Student: The target is a type II toxin-antitoxin system RelE/ParE family toxin from a Terriglobia bacterium, possibly just one domain of it.

Target sequence: MSRYSVSPQAVDDLFEIWRLIARDDEEVADRVESEFYELFDTLGRMPGLGHQRSDLTRNKVLFFPLYSYLIVYQPGVNPIRIVTIIHGRRNVKRVLKERL

Starting nanobody, numbered sequentially: QVQLQESGGGLVQSGGSLRLSCAASRNFFSGGPMGWYRQAPGNQRELVASISVLGKTYYVDSVKGRFTISRDIAENTVYLQMNSLNPEDTAVYYCKGRDARYSGLYRYWGKGTQVTVSS

Predicted starting complex, target first:
């Protein structure tokens, strides 16, 4: 039984991240992509590791950083759900309104 | 295991068209994006076009306006329509898939199909 599920939006977010890195180095892009999935498994084992950001959303999601990105996930479902991944320099609040 | 099978390659004259197909042995399009890569002799393999899970398409600049990626989810197939071909498009074209829905990330490559564009 998988410890996490990844939404279609989050899969596409990861692929966009992969593409941007792969322009310079595909091996690094593959490594970063794999690190995200390893972290998803960790969050599935310990769903409370992230933190709440009531300043960004009222939805029941937690945030966990990796590099310059924020992983947004629902900890209260089984398996946990990775909802989206957002670059920290974007307007995260606005992006969340579109994706939650 | 997922197997990817490319077809539709061949010899075509400059200015011509080809349509490549990548058939999957199992339902996989909801598991991750699909892409077409190509490799000419002496060059590194490069991403040519991709289609995401949500249907968003991406192209490398050298093929924009000439190539179109699409998919048929019911047939588990991705296509690359290649128009206005020129000799610089000559390469082995590979299909690549990802499946990342559950137990880790899996990457799959097809065996490739040769495209040769004569002048």
């Amino acid at each position: 039984m998988s410890r996490y599920s990844v939404s279609p939006q989050a899969v596409d977010d990861l692929f966009e991240i992969w593409r941007l890195i792969a322009r310079d180095d595909e091996e690094v892009a593959d490594r970063v992509e794999s690190e995200f999935y390893e972290l998803f498994d960790t969050l599935g084992r310990m769903p409370g590791l992230g933190h709440q950001r009531s300043d960004l959303t009222r939805n029941k999601v937690l945030f966990f950083p990796l590099y310059s990105y924020l992983i947004v996930y629902q900890p209260g479902v089984n398996p946990i759900r990775i909802v989206t991944i957002i670059h920290g320099r974007r307007n995260v609040k606005r992006v969340l309104k579109e994706r939650l | 295991q997922v197997q990817l099978q490319e077809s539709g390659g061949g010899l075509v004259q400059s200015g011509g068209s080809l349509r490549l197909s990548c058939a999957a042995s199992r339902n996989f399009f909801s598991g991750g994006p699909m892409g077409w890569y190509r490799q000419a002799p002496g060059n590194q393999r490069e991403l040519v076009a991709s289609i995401s899970v949500l249907g968003k398409t991406y192209y490398v600049d050298s093929v924009k306006g000439r190539f179109t990626i699409s998919r048929d989810i019911a047939e588990n197939t991705v296509y690359l329509q290649m128009n206005s071909l020129n000799p610089e498009d000559t390469a082995v074209y590979y299909c690549k898939g990802r499946d990342a829905r559950y137990s880790g990330l899996y990457r799959y490559w097809g065996k490739g199909t040769q495209v040769t564009v004569s002048s």

All the structures and binding outcomes we discuss come from computation, and none is measured.

The first trial changes P to F at position 33, in the binder's CDR1, where the proline rests against target F15. What is your verdict: a help, a hindrance, or neither?

Tutor: A hindrance, by prediction. F33 still meets F15, but binder L47, S50 and S52 lose their packing against target R19, F15 and D12 respectively. The bulky ring probably props its neighbours away from the helix. The starting design stays as the parent, the best so far, on which each trial builds.

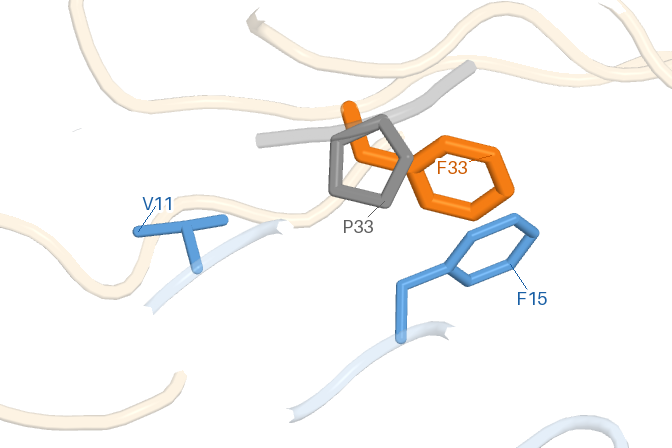
P to F at binder position 33 beside target V11 and F15, with the old side chain gray, the new one orange and target residues blue. In every panel, a dashed line is a polar contact in that particular model; the text goes by what most predictions agree on, which may be fewer bonds.

Student: Binder Y58, in CDR2, lies against target R19. Before I put Y to F at position 58 on the order sheet, does it hurt binding?

Tutor: No, it is essentially neutral in the model. F58 keeps the contact with R19, so the hydroxyl seems dispensable. The parent stays.

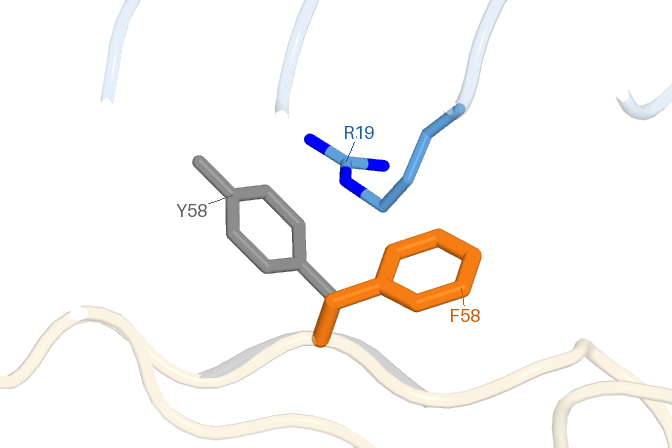
Y to F at binder position 58, with target R19.

Student: Binder L54, also in CDR2, touches target P8, Q9 and D12, and its backbone hydrogen-bonds to D12. Would you expect L to I at position 54, together with Y to L at position 58 beside target R19, to loosen the hold?

Tutor: Yes, the predicted hold loosens greatly. The model cannot settle on a placement for the binder, so there are no new contacts to interpret, and this trial alone cannot divide the blame.

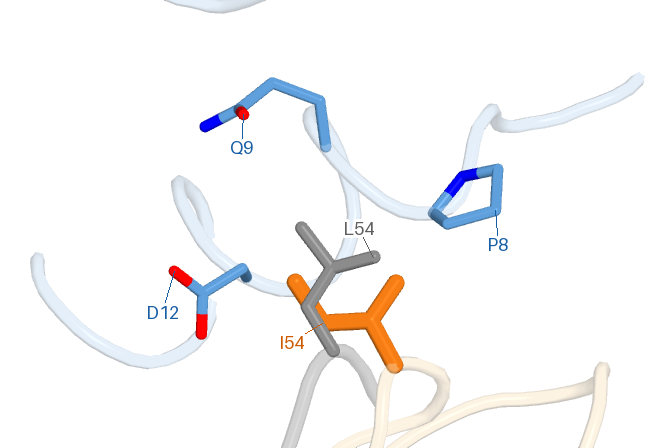
L to I at binder position 54, with target P8, Q9 and D12.

Student: In CDR3, S103 grazes target S2 and Y4, while the G104 backbone hydrogen-bonds to Y4. Is binding worse or better with S to L at position 103 and G to A at position 104?

Tutor: Worse, as computed. L103 only brushes Y4, and A104 trades the hydrogen bond for contact with target Y37. Binder A100 loses Y37, and binder L105 loses both Y37 and target E33. The added bulk may reshape the loop, though either replacement could be responsible.

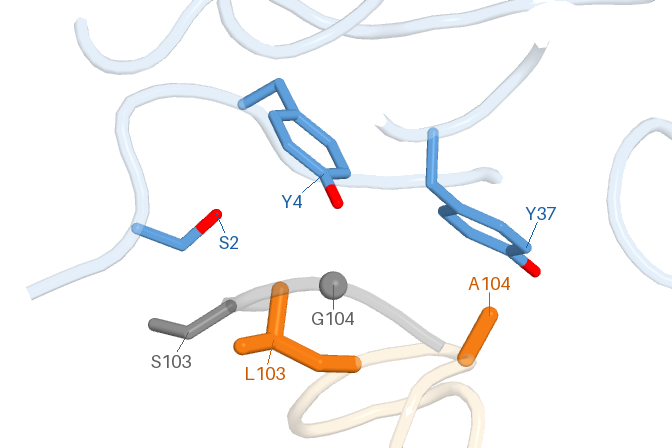
S to L at binder position 103 and G to A at 104, with target S2, Y4 and Y37 and the old binder overlaid on the new pose.

Student: What is your verdict on S to T at position 103 alone, where the serine skims target S2 and Y4?

Tutor: Neither help nor hindrance, the prediction says. T103 lightly touches target M1, S2 and Y4, so its extra methyl group apparently finds little to do. We keep the parent.

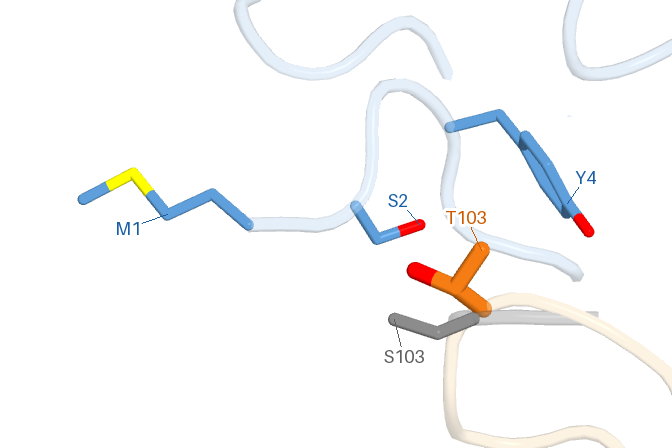
S to T at binder position 103, with target M1, S2 and Y4.

Student: Before I order that S to T at position 103 combined with L to I at position 54, whose leucine covers target P8, Q9 and D12, does the pair hurt?

Tutor: Yes, predicted binding suffers. I54 keeps P8 and D12 but loses Q9 and the backbone hydrogen bond, while T103 just grazes target D41. Binder R107 gains a hydrogen bond to target S34, but binder S52 loses its packing against D12 and G104 its bond to target Y4. Since threonine alone is neutral, isoleucine is the likelier culprit.

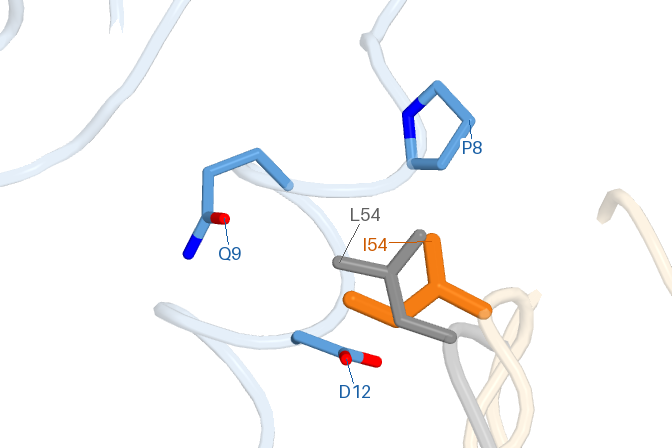
L to I at binder position 54, shown with target P8, Q9 and D12.

Student: Binder S52, in CDR2, sits against target D12 and hydrogen-bonds to it. Would you expect S to H at position 52 to loosen the hold?

Tutor: Yes, sharply, in the model. H52 touches D12 and target F15, but the hydrogen bond is gone, and packing against D12 shifts from binder L54 to V53. A small hydroxyl probably reaches the carboxylate in a space that suits an imidazole ring poorly.

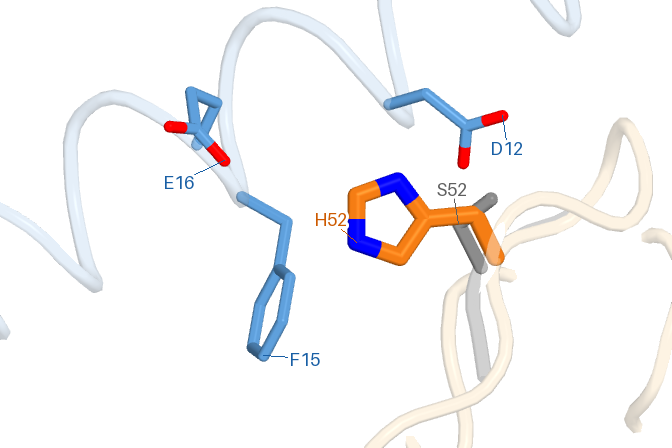
S to H at binder position 52, with target D12, F15 and E16.

Student: Next door, binder V53 touches target P8 and bonds to D12 through its backbone. Is binding worse or better with V to I at position 53?

Tutor: Neither; it is predicted to be about unchanged. I53 keeps those contacts and also reaches target V11. There seems to be room for a larger aliphatic group, but this one earns no place in the parent.

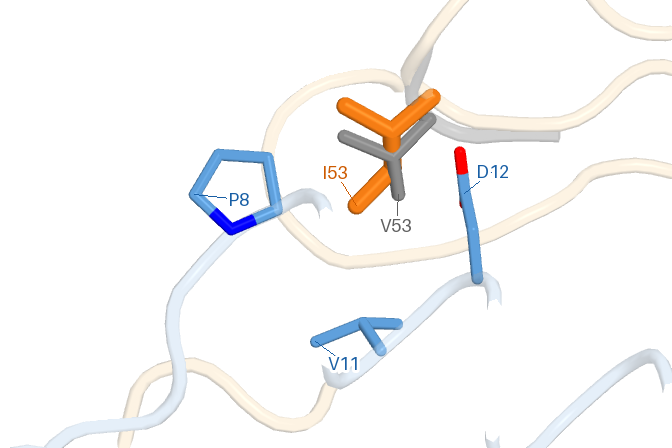
V to I at binder position 53, with target P8, V11 and D12.

Student: What is your verdict on L to I at position 54 by itself, given leucine's contacts with target P8, Q9 and D12?

Tutor: A large predicted hindrance, with no reliable docking arrangement. This replacement is therefore enough to do harm alone. Isoleucine branches right beside the backbone, which may disturb the turn that binds D12. The contacts don't explain why the loss is milder alongside T103.

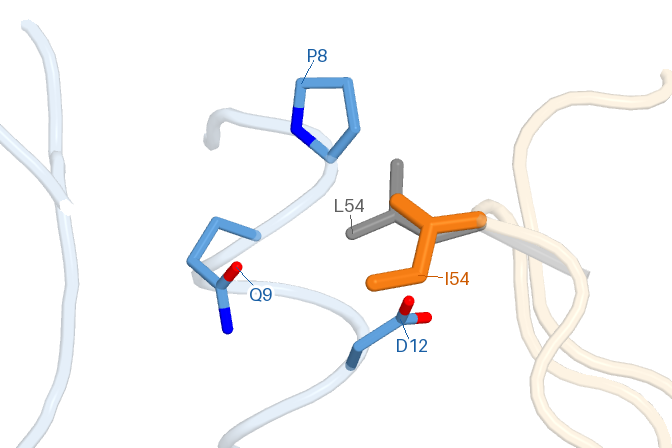
The single replacement of L to I at binder position 54, with target P8, Q9 and D12.

Student: Valine is a smaller option for that leucine over target P8, Q9 and D12. Before I order L to V at position 54, does it hurt?

Tutor: Yes, computed binding suffers. V54 retains only P8, while binder S52 loses its packing against D12 and V53 its backbone bond to it. Valine shares isoleucine's beta branch, which supports the idea that shape matters here beyond hydrophobicity.

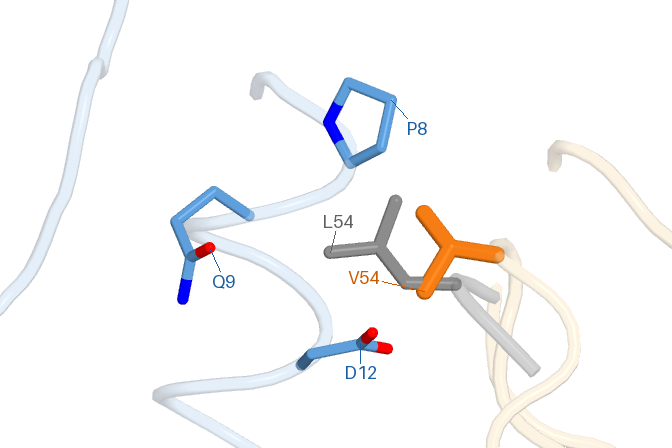
L to V at binder position 54, with target P8, Q9 and D12.

Student: Binder R107, in CDR3, forms salt bridges with target D30 and E33, lies along D30 and hydrogen-bonds to its backbone. Would you expect R to H at position 107 to loosen the hold?

Tutor: No, the modelled hold is about the same, although H107 has no lasting contact with the target. The contacts don't explain that; perhaps these charge pairs give little net gain over being solvated. The parent keeps arginine.

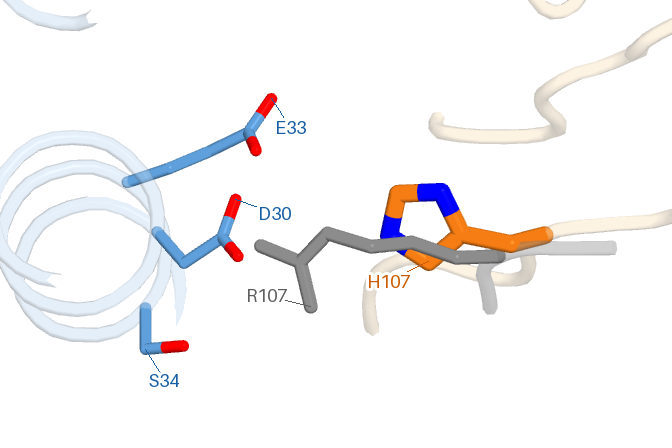
R to H at binder position 107, with target D30, E33 and S34.

Student: Binder A100, in CDR3, touches target Y37. Is binding worse or better with A to I at position 100?

Tutor: Better, by prediction, and this becomes the parent. I100 keeps Y37 and reaches target V11, probably covering nonpolar surface that alanine leaves open. Binder R107 gains a hydrogen bond to target S34. Binder G104 loses its bond to target Y4, which thus appears expendable.

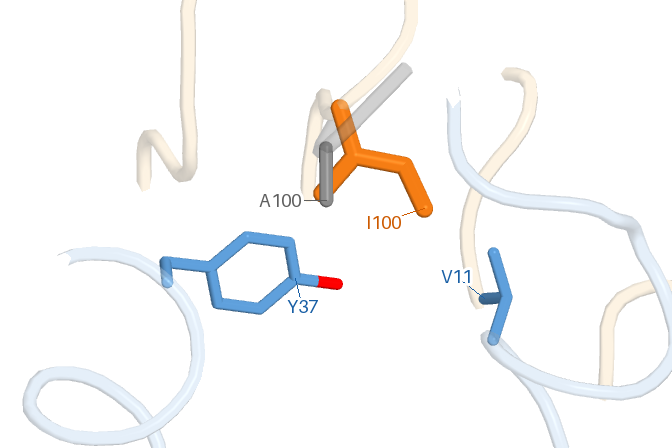
A to I at binder position 100, with target V11 and Y37.

Student: In this parent, CDR3 residue R98 lies against target F15, W18 and E33 and forms a salt bridge with E33. What is your verdict on R to S at position 98?

Tutor: A major hindrance, as modelled. S98 makes no steady contact. Binder K96 loses a salt bridge to target E26, and R107 loses its packing and backbone bond at target D30. New packing and hydrogen bonds between binder S103 and target S2 don't compensate. Arginine probably suits this spot because its long chain covers aromatic rings while its tip pairs with an acid.

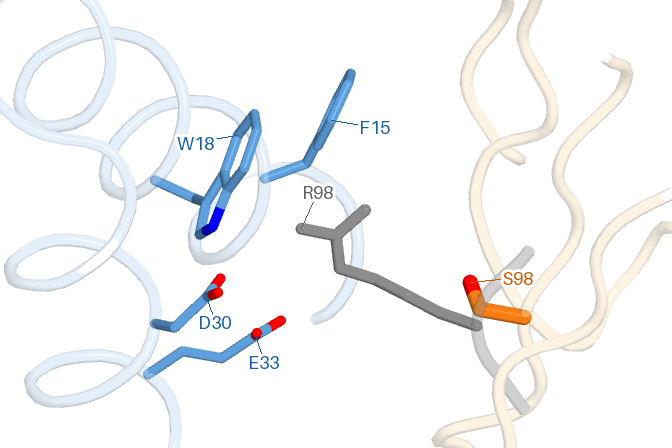
R to S at binder position 98, with target F15, W18, D30 and E33.

Student: Binder Y102, in CDR3, now only brushes target M1 and S2. Before I order Y to G at position 102, does it hurt?

Tutor: No, it is actually predicted to help, and it joins I100 in the parent. G102 merely grazes S2, so contacts don't explain the gain. Removing an underused ring, or freeing the backbone, may let the loop settle more comfortably.

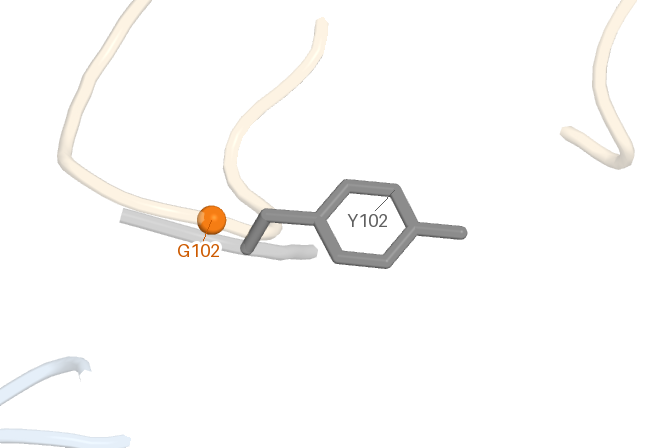
Y to G at binder position 102, with no target residue near enough to draw.

Student: Binder V53 now touches target P8 and V11 and keeps its backbone bond to D12, while S103 has no steady contact. Would you expect V to L at position 53, with S to G at position 103, to loosen the hold?

Tutor: No, the predicted hold tightens, and both replacements enter the parent. L53 has the same partners as valine, and G103 skims target S2 and Y4. Leucine may fit that nonpolar patch better, or glycine may ease the loop; neither is tested alone, so the credit stays unassigned.

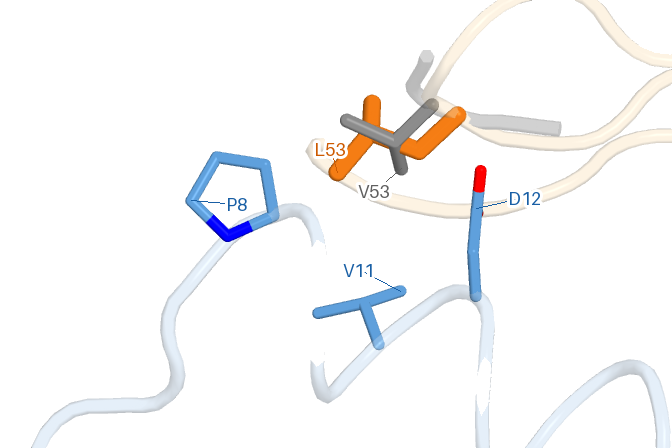
V to L at binder position 53, with target P8, V11 and D12.

Student: Binder P33 now rests against target V11 as well as F15. Is binding worse or better with P to M at position 33?

Tutor: Much worse, in the prediction. M33 keeps only F15. Binder L54 gains target Q9 and G103 bonds to target Y4, but the binder's framework Y37 loses its packing against target E26, K96 its salt bridge to D30, and R107 its bond to S34. The longer side chain may tilt the binder away from that helix.

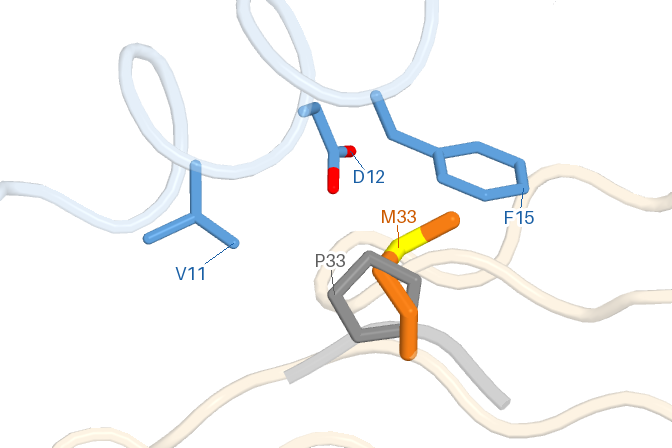
P to M at binder position 33, with target V11, D12 and F15.

Student: Binder I51, in CDR2, makes only glancing contact with target F15. What is your verdict on I to V at position 51?

Tutor: A hindrance, as computed. V51 has no steady target contact, but so faint a loss hardly explains the result. This position usually faces the nanobody's core, so isoleucine may support CDR2 from behind.

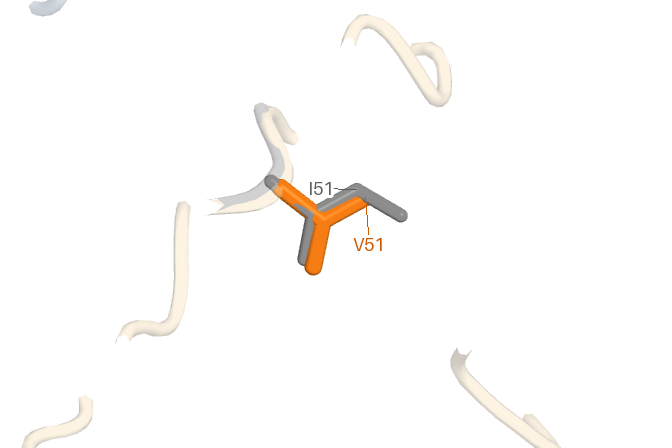
I to V at binder position 51, with no target residue near enough to draw.

Student: Back to the proline against target V11 and F15. Before I order P to R at position 33, does it hurt?

Tutor: Yes, modelled binding suffers. R33 keeps F15 and forms a salt bridge with target D12, as does binder K56, while binder I100 and G103 gain contact with target Y4. But binder S52 loses its hydrogen bond to D12, and L53 leaves target P8 and V11. Like phenylalanine and methionine, arginine probably disrupts a close fit that compact, rigid proline allows.

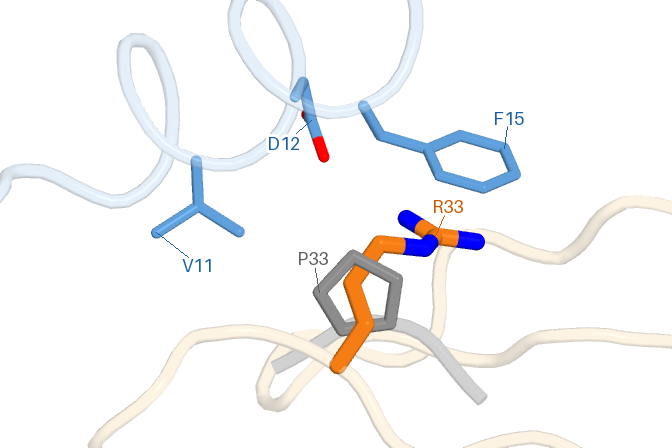
P to R at binder position 33, with target V11, D12 and F15.

Student: Which design comes out best overall?

Tutor: The parent carrying V to L at position 53, A to I at 100, Y to G at 102 and S to G at 103. It is predicted to bind far better than the start, with a confidently modelled interface.

Its sequence is: QVQLQESGGGLVQSGGSLRLSCAASRNFFSGGPMGWYRQAPGNQRELVASISLLGKTYYVDSVKGRFTISRDIAENTVYLQMNSLNPEDTAVYYCKGRDIRGGGLYRYWGKGTQVTVSS

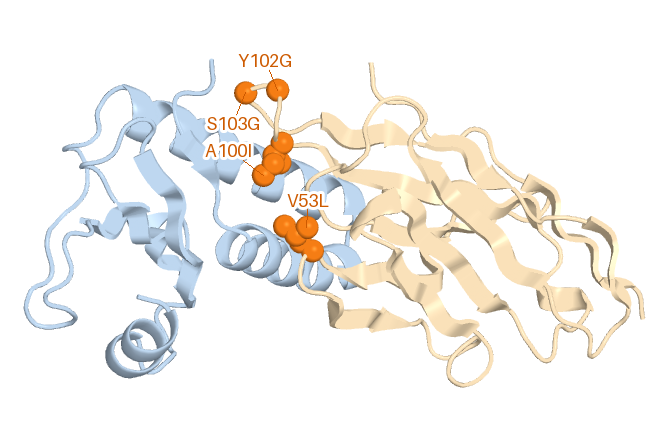
The whole final complex, with the target pale blue, the binder pale orange and side chains that differ from the start as orange spheres.

Student: So what does this target want from a binder?

Tutor: The predictions favor a close fit along the helix bearing target P8, V11, D12 and F15. That means compact proline at binder position 33, a small hydroxyl at 52, an aliphatic residue at 53 and leucine at 54, with I51 retained. Target D12 takes hydrogen bonds from S52 and the backbone at 53 and 54.

In CDR3, they favor arginine at 98, spanning target F15, W18 and E33, and a larger hydrophobe at 100, where isoleucine ends up against target V6 and Y37. Glycine suits 102 and is at least compatible at 103. Binder Y37, K96 and L105 also contact the helix running from target E26 to Y37, though no trial replaces them. Position 58 accepts either aromatic tried, and 107 tolerates histidine.

They argue against larger side chains at 33 and 52, beta branching at 54, shortening R98, and adding bulk at 103 and 104 together. An extra salt bridge is not expected to pay if it disturbs the fit around it.